# Designing a minibinder against a ferredoxin family protein

Look first at a cysteine, tucked between a glycine and a histidine in a loop of our target, a ferredoxin family protein. Around it lie other loops and helices that offer leucines among charged side chains. Our partner for this surface is a helical minibinder of 91 residues.

Here is the target: MAELVFEIKLDPNKCTGCGTCVDECPMGVYEIVTVGRKKQSRVKDLDMCLGCHTCELRCPYEAVKVYPPLEDLEKILQS

And here is the starting binder: SLAKVVDDFADEVVDAVSGIEEDDEDEIEKAIEDLFEKVFEENGEEIKKNPKLFMPYVMAKVARKMPKKKTKKVMKILAKVFFKRMDELNN

The predicted pose of the binder on its target:
Amino acid sequence: MAELVFEIKLDPNKCTGCGTCVDECPMGVYEIVTVGRKKQSRVKDLDMCLGCHTCELRCPYEAVKVYPPLEDLEKILQS
Amino acid sequence: SLAKVVDDFADEVVDAVSGIEEDDEDEIEKAIEDLFEKVFEENGEEIKKNPKLFMPYVMAKVARKMPKKKTKKVMKILAKVFFKRMDELNN
Repeated sequence: MAELVFEIKLDPNKCTGCGTCVDECPMGVYEIVTVGRKKQSRVKDLDMCLGCHTCELRCPYEAVKVYPPLEDLEKILQS
Repeated sequence: SLAKVVDDFADEVVDAVSGIEEDDEDEIEKAIEDLFEKVFEENGEEIKKNPKLFMPYVMAKVARKMPKKKTKKVMKILAKVFFKRMDELNN
């Protein structure tokens, strides 16, 4: 079975720690932590990620990117 | 191909739950269970070959077509039922 691996990139300069990714993720991938004086999101459990991109879609600050992109997943499904 | 199965299933999920109140989680879960039972019965071997391809696209499509406040509950139930079905098929 080919192994599809998901990756998540969080931009700490864009993230405000608002909690949207925590609230929107059904799999519990994220947590909110304090780094210095600033709240931000952190990947807690990447193995639970299903690659749905909902966190990326909903993030109001565009701080989250999920890989592979949905368009690449769509191409794999069609092949 | 799995693409058509995924597209049809995602549309059926959205249609089935669109008329159910977000607080009626038992009704939402029942509708989703019935749809999974059908899609696995008709396509189970194909889904088992590519389990990590099925849910990303389904969940992405549902999230884009449903009201924001309803999406999380539906997505949690989708994931719950999917993993339950996959566990049953592998045992």

Every structure here is a model, and every effect on binding is an estimate that no experiment has checked.

The binder's third helix lies across the target's Leu50, Gly51 and that cysteine, Cys52. Its first helix leans on the target's Leu77, and its fourth reaches the target's Pro26, Met27 and Arg58. We compare each mutant with the working design, the best one so far.

## The Arg58 edge and the central loop

Should K68P be adopted, the target is predicted to be held about as tightly. The binder's Lys68 packs against the target's Arg58, and proline does the same, so this contact seems not to need a positive charge. We keep the starting design.

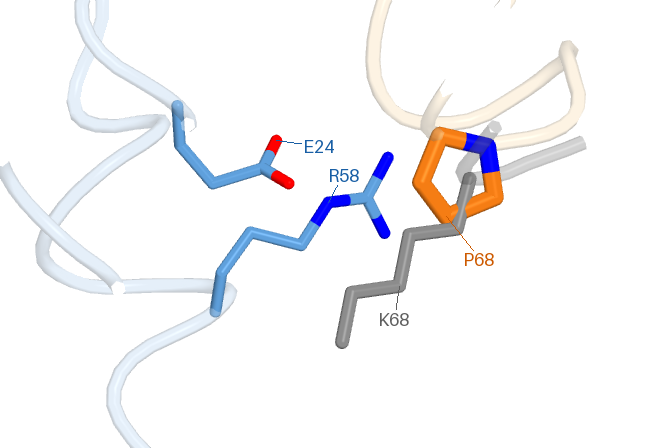
K68P beside the target's Glu24 and Arg58, with the old side chain gray, the new one orange and target residues blue. Here and below, any dashes link polar atoms that lie close in one sampled model; the text follows the consensus of the predictions, so the two can differ.

With K52Y/A63Y/T71H in place, the binder appears to underperform the working design in the model. Originally, the binder's Lys52 rests on the target's Leu4, Ala63 meets Thr54 and hydrogen-bonds to Arg58 through its backbone, and Thr71 grazes Arg58. Three new rings may crowd the interface, but the mutant cannot be placed reliably, so that is a guess. We leave it behind.

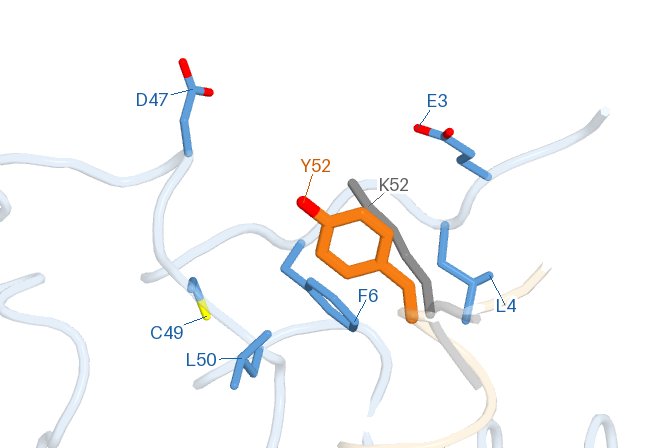
K52Y near the target's Glu3, Leu4, Phe6 and Leu50.

As a result of M59E/A63L/K68L, predicted affinity is lost, and we drop the mutant. The binder's Met59 lies on the target's Pro26 and Leu50, a greasy spot where a carboxylate would probably be costly to bury. However, the contacts with the target's Thr54 and Arg58 are also at stake, and again we have no trustworthy structure.

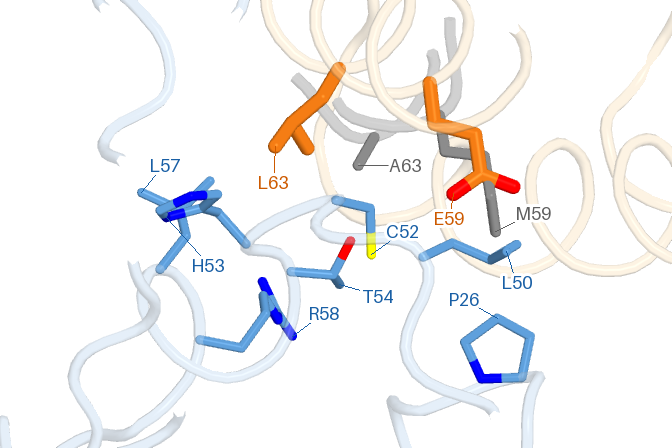
M59E and A63L facing the target's Pro26, Leu50, Thr54 and Arg58.

Computed binding with N43H/P56S/A63V improves. The binder's Pro56 packs among the target's Phe6, Leu50, Gly51 and Leu73, whereas serine hydrogen-bonds to the backbone of Leu50 and Gly51. A small hydroxyl plausibly suits that exposed backbone. The binder's Val63 keeps the packing on the target's Thr54 but loses the bond to Arg58, and position 43 makes no lasting contact. We cannot divide the credit, and all three mutations enter the working design.

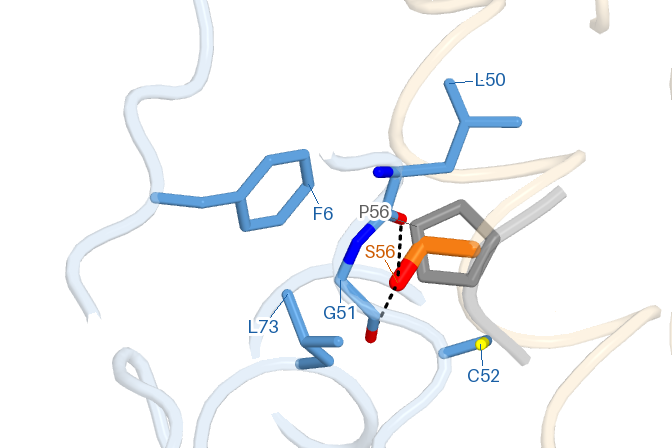
P56S beside the target's Phe6, Leu50, Gly51 and Leu73.

Should S56D/V63A/K68W be adopted, we expect the target to be held far more weakly. The binder's Asp56 gives up serine's hydrogen bonds and lands on the target's Leu4 and Phe6, poor company for a charge. Its Ala63 leaves the target's Thr54, which Trp68 now touches along with Arg58. The whole binder shifts, its first helix moving from the target's Leu77 to Met1. The working design stands.

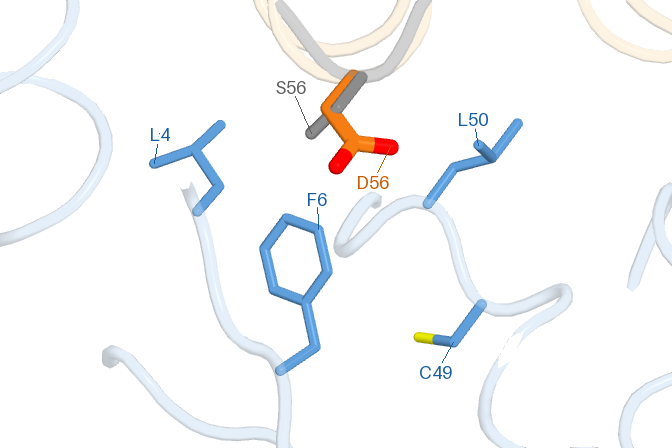
S56D near the target's Leu4, Phe6 and Leu50, with the old binder laid onto the new pose.

## The Glu3 flank and the hydrophobic patches

With N50M/K72S/F83M in place, the binder appears to outbind the working design in the model, so we carry all three forward. The binder's Met83 keeps phenylalanine's contact with the target's Met27 but not with Leu50. Its Met50 only brushes the target's Glu3 and Ile76, and position 72 still just grazes Asp23. These contacts explain little, although the binder's Lys52 newly engages the target's Glu3 and Phe6.

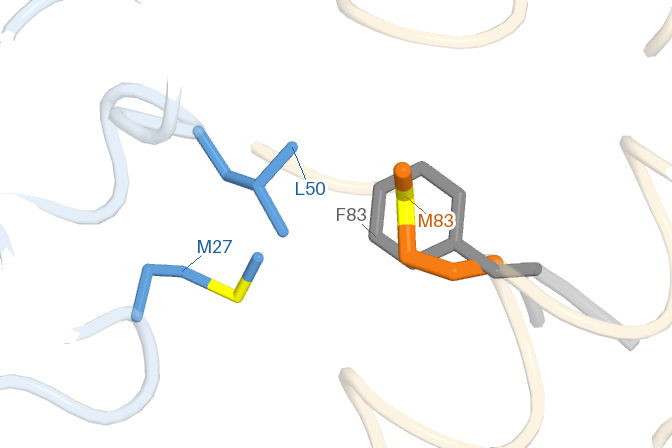
F83M next to the target's Met27 and Leu50.

As a result of L53I, predicted affinity is neither gained nor lost. Like leucine, the binder's Ile53 nestles among the target's Leu4, Leu73, Ile76 and Leu77, and it adds packing and a backbone hydrogen bond to Glu3. Either isomer seems to fill this patch, and extra contacts need not bring a benefit. We stay with leucine.

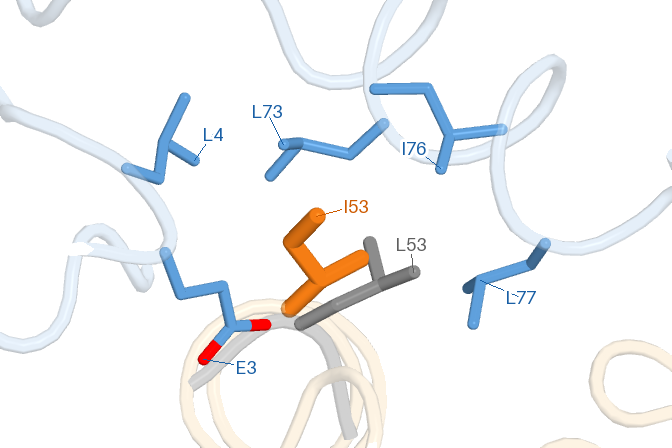
L53I among the target's Glu3, Leu4, Leu73, Ile76 and Leu77.

Modelled binding with L2V/M59F/K76G worsens sharply. The binder's Phe59 touches the same target residues as methionine: Pro26, Leu50 and Cys52. Meanwhile, the shorter Val2 hardly reaches the target's Leu77, Gly76 nearly lets go of Pro26, and the binder's Met75 leaves Cys52. Thinner packing and a helix-loosening glycine could both contribute. We keep none of these mutations.

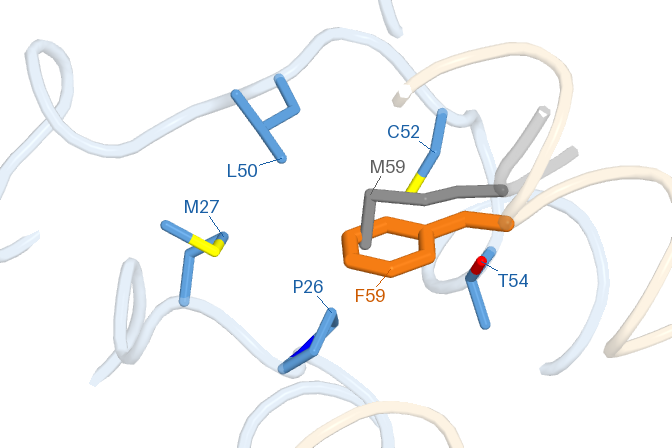
M59F against the target's Pro26, Leu50 and Cys52.

Should A3R/L53M/S56D be adopted, the target is predicted to be held much more weakly. The binder's Arg3 adds hydrogen bonds to the target's backbone at Leu77 and Ser79, but Met53 abandons leucine's hydrophobic patch for Met1 and Glu3. The binder's Asp56 again trades backbone bonding for the target's Leu4 and Phe6, and again the binder shifts. That repetition casts suspicion on aspartate, though we never see it alone. We set the mutant aside.

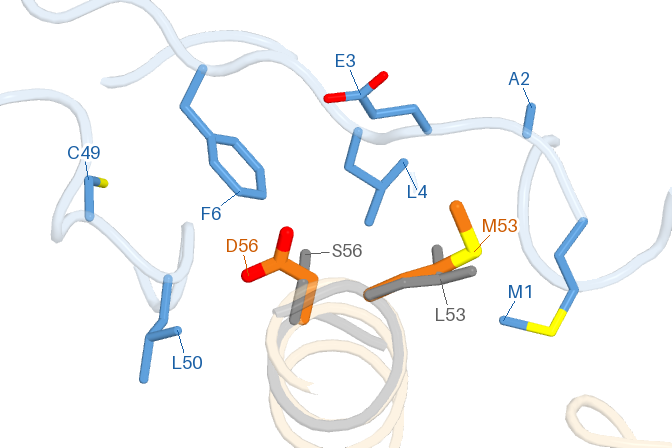
L53M and S56D near the target's Met1, Glu3, Leu4 and Phe6, with the old binder laid onto the new pose.

## Around the target's last helix

With Y57V in place, the binder appears to outbind the working design in the prediction. The binder's Tyr57 packs on the target's Leu73, Glu74 and Leu77 and hydrogen-bonds to Glu74. Valine keeps only the leucines, while the binder's Val6 gains Leu77 and Ala3 gains Gln78. Perhaps the smaller side chain lets the helices settle together. Notice that the binder's Ser56 also loses its remaining hydrogen bond, so that bond seems dispensable. Val57 joins the working design.

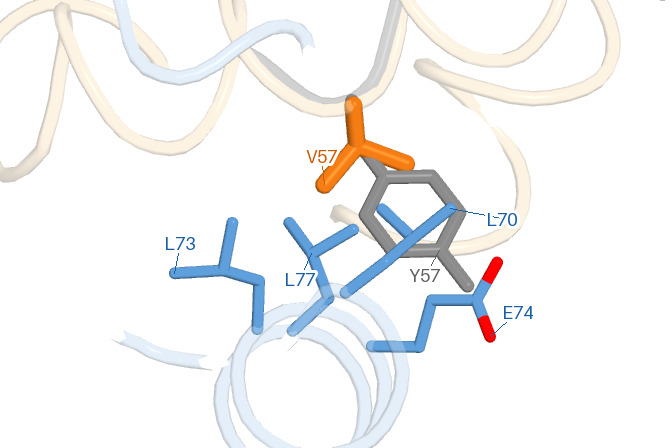
Y57V facing the target's Leu70, Leu73, Glu74 and Leu77.

As a result of K52R/L53F/R64L, a great deal of predicted affinity is lost. The binder's Arg52 leaves the target's Phe6 for a salt bridge with Glu3 and a hydrogen bond to the Cys49 backbone. Its Phe53 loses the target's Leu73, and position 64 moves from Leu57 to Leu70. The salt bridge evidently fails to offset whatever the other changes cost, and we discard the set.

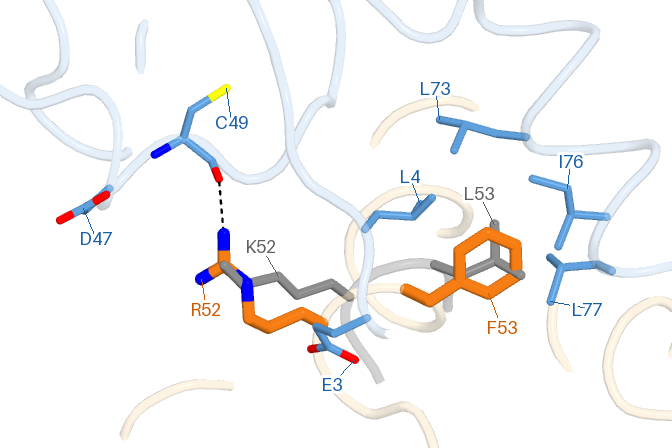
K52R and L53F near the target's Glu3, Leu4, Cys49, Leu73 and Leu77.

Computed binding with K61R improves. The binder's Lys61 scarcely meets the target's Glu74, but arginine forms a salt bridge with it, probably helped by its reach and broad guanidinium group. The binder's Met50, Pro51 and Lys52 also pick up contacts with the target's Glu3. We carry Arg61 forward.

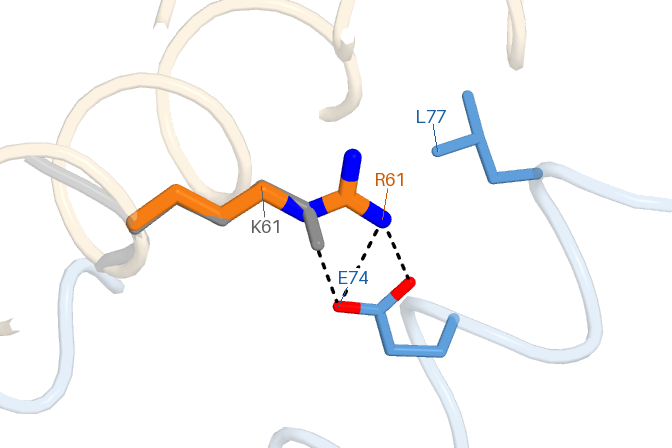
K61R beside the target's Glu74 and Leu77.

## From the Leu57 side across to Glu74

Should M50N/V63P/K70Q be adopted, we expect a far weaker hold on the target. The binder's Asn50 gives up methionine's packing on the target's Glu3, and its neighbours lose contacts there too. Its Pro63 exchanges the target's Leu57 for Thr54 and a backbone bond to Arg58, and may strain the third helix. Position 70 has no regular partner either way. The working design is unchanged.

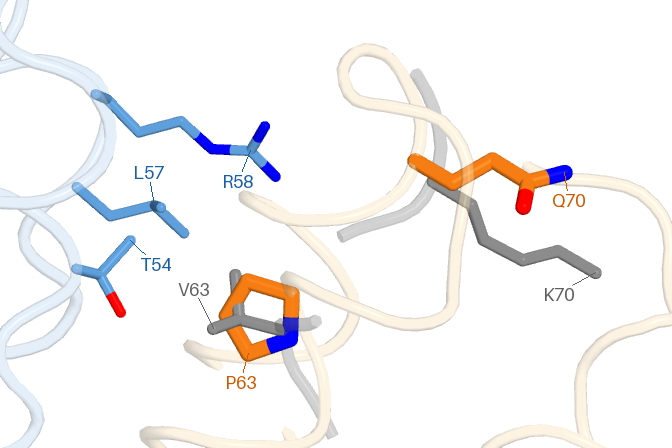
V63P and K70Q with the target's Thr54, Leu57 and Arg58.

With A60S/R64M/S72A in place, the binder appears to underperform the working design in the model. The binder's Ser60 keeps alanine's contact with the target's Leu70 and adds a hydrogen bond to the Cys52 backbone. Its Met64 only skims the target's Leu57, where arginine packs, and position 72 stays peripheral. Looser packing at 64 is one possible cause. We pass over this mutant.

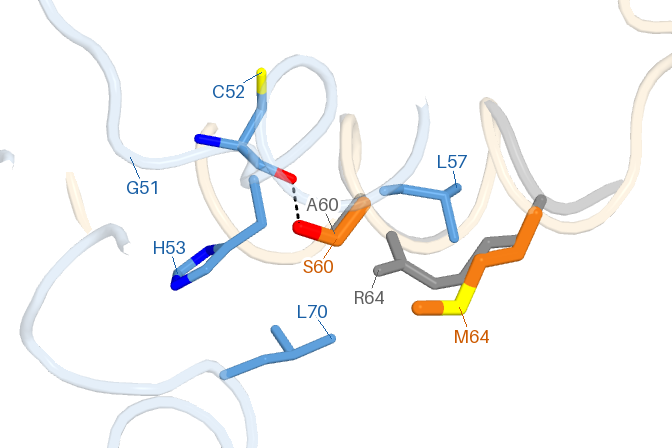
A60S and R64M near the target's Cys52, Leu57 and Leu70.

As a result of S56L/M59W/K68W, predicted affinity drops steeply. In the working design, the binder's Ser56 sits against the target's Gly51, Met59 against Pro26, Leu50 and Cys52, and Lys68 against Arg58. Enlarging all three may leave no room to dock, but no dependable structure emerges to confirm it. We keep the smaller residues.

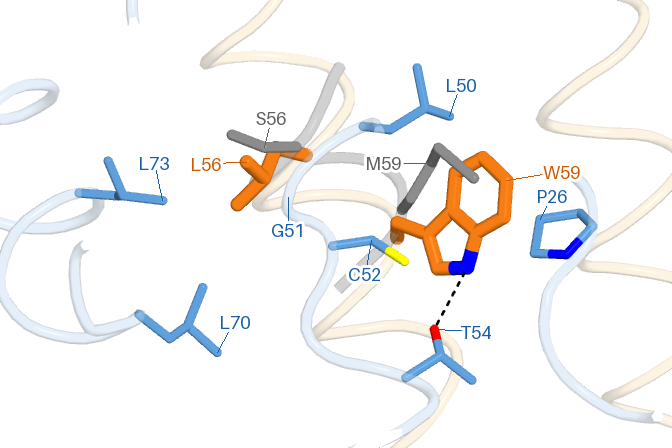
S56L and M59W at the target's Pro26, Leu50, Gly51 and Cys52.

Modelled binding with R61Q worsens. Shorter and uncharged, the binder's Gln61 loses the salt bridge to the target's Glu74, and the contacts from binder positions 50 to 52 with Glu3 fade too. Both lysine and glutamine trail arginine here, which suggests that the charge must actually reach its partner. Arg61 stays.

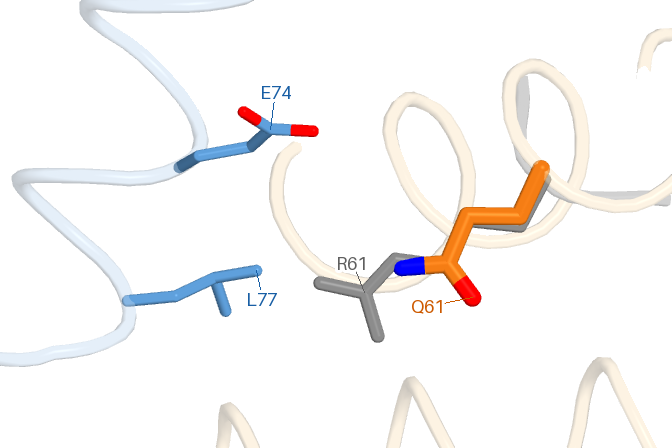
R61Q beside the target's Glu74 and Leu77.

Should R64M be adopted alone, the target is predicted to be held more weakly. Methionine packs on the target's Leu57 as arginine does, and the binder's Lys52 loses the target's Leu4. Local contacts do not explain the result, though a positive charge may suit this rather acidic target. We retain Arg64.

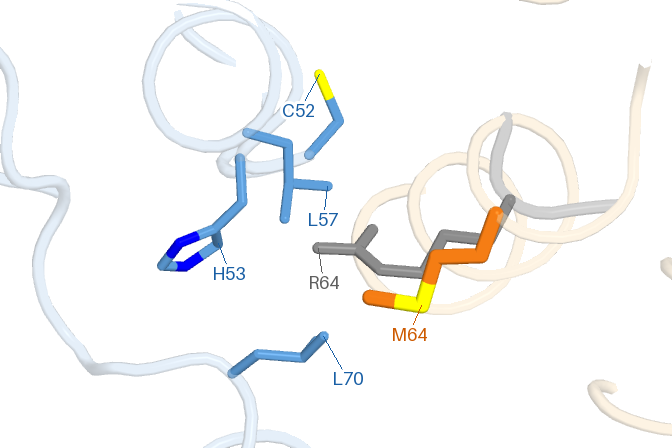
R64M near the target's Cys52, His53, Leu57 and Leu70.

## The whole interface

Our best design carries N43H/N50M/P56S/Y57V/K61R/A63V/K72S/F83M. It is predicted to bind far better than the starting binder, with a confidently modelled interface.

Here is its sequence: SLAKVVDDFADEVVDAVSGIEEDDEDEIEKAIEDLFEKVFEEHGEEIKKMPKLFMSVVMARVVRKMPKKKTSKVMKILAKVFMKRMDELNN

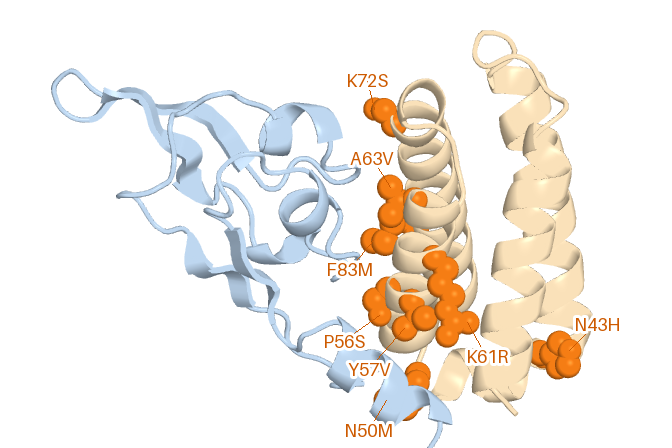
The final complex, with the target pale blue, the binder pale orange and side chains that differ from the start shown as orange spheres.

So what does this target want? The predictions favor aliphatic packing on its Leu73, Ile76 and Leu77: leucine or isoleucine at binder position 53 and a compact valine at 57, with the first helix supporting them. They favor arginine at binder position 61, paired with the target's Glu74, and arginine over methionine at 64, beside the target's Leu57. Single mutations support these choices.

More tentatively, they favor a small, uncharged residue at binder position 56 against the target's Gly51, and methionine at 59 over the target's Pro26, Leu50 and Cys52. At the edges, the favored design sets Met50 against the target's Glu3, Val63 against Leu57 and Met83 against Met27, while binder position 68 accepts lysine or proline.

The predictions disfavor combinations that put acidic or bulky residues at binder positions 56 and 59, or that thin the packing on the target's Leu77 and Pro26. And they give us no reason to collect hydrogen bonds at the expense of the hydrophobic fit.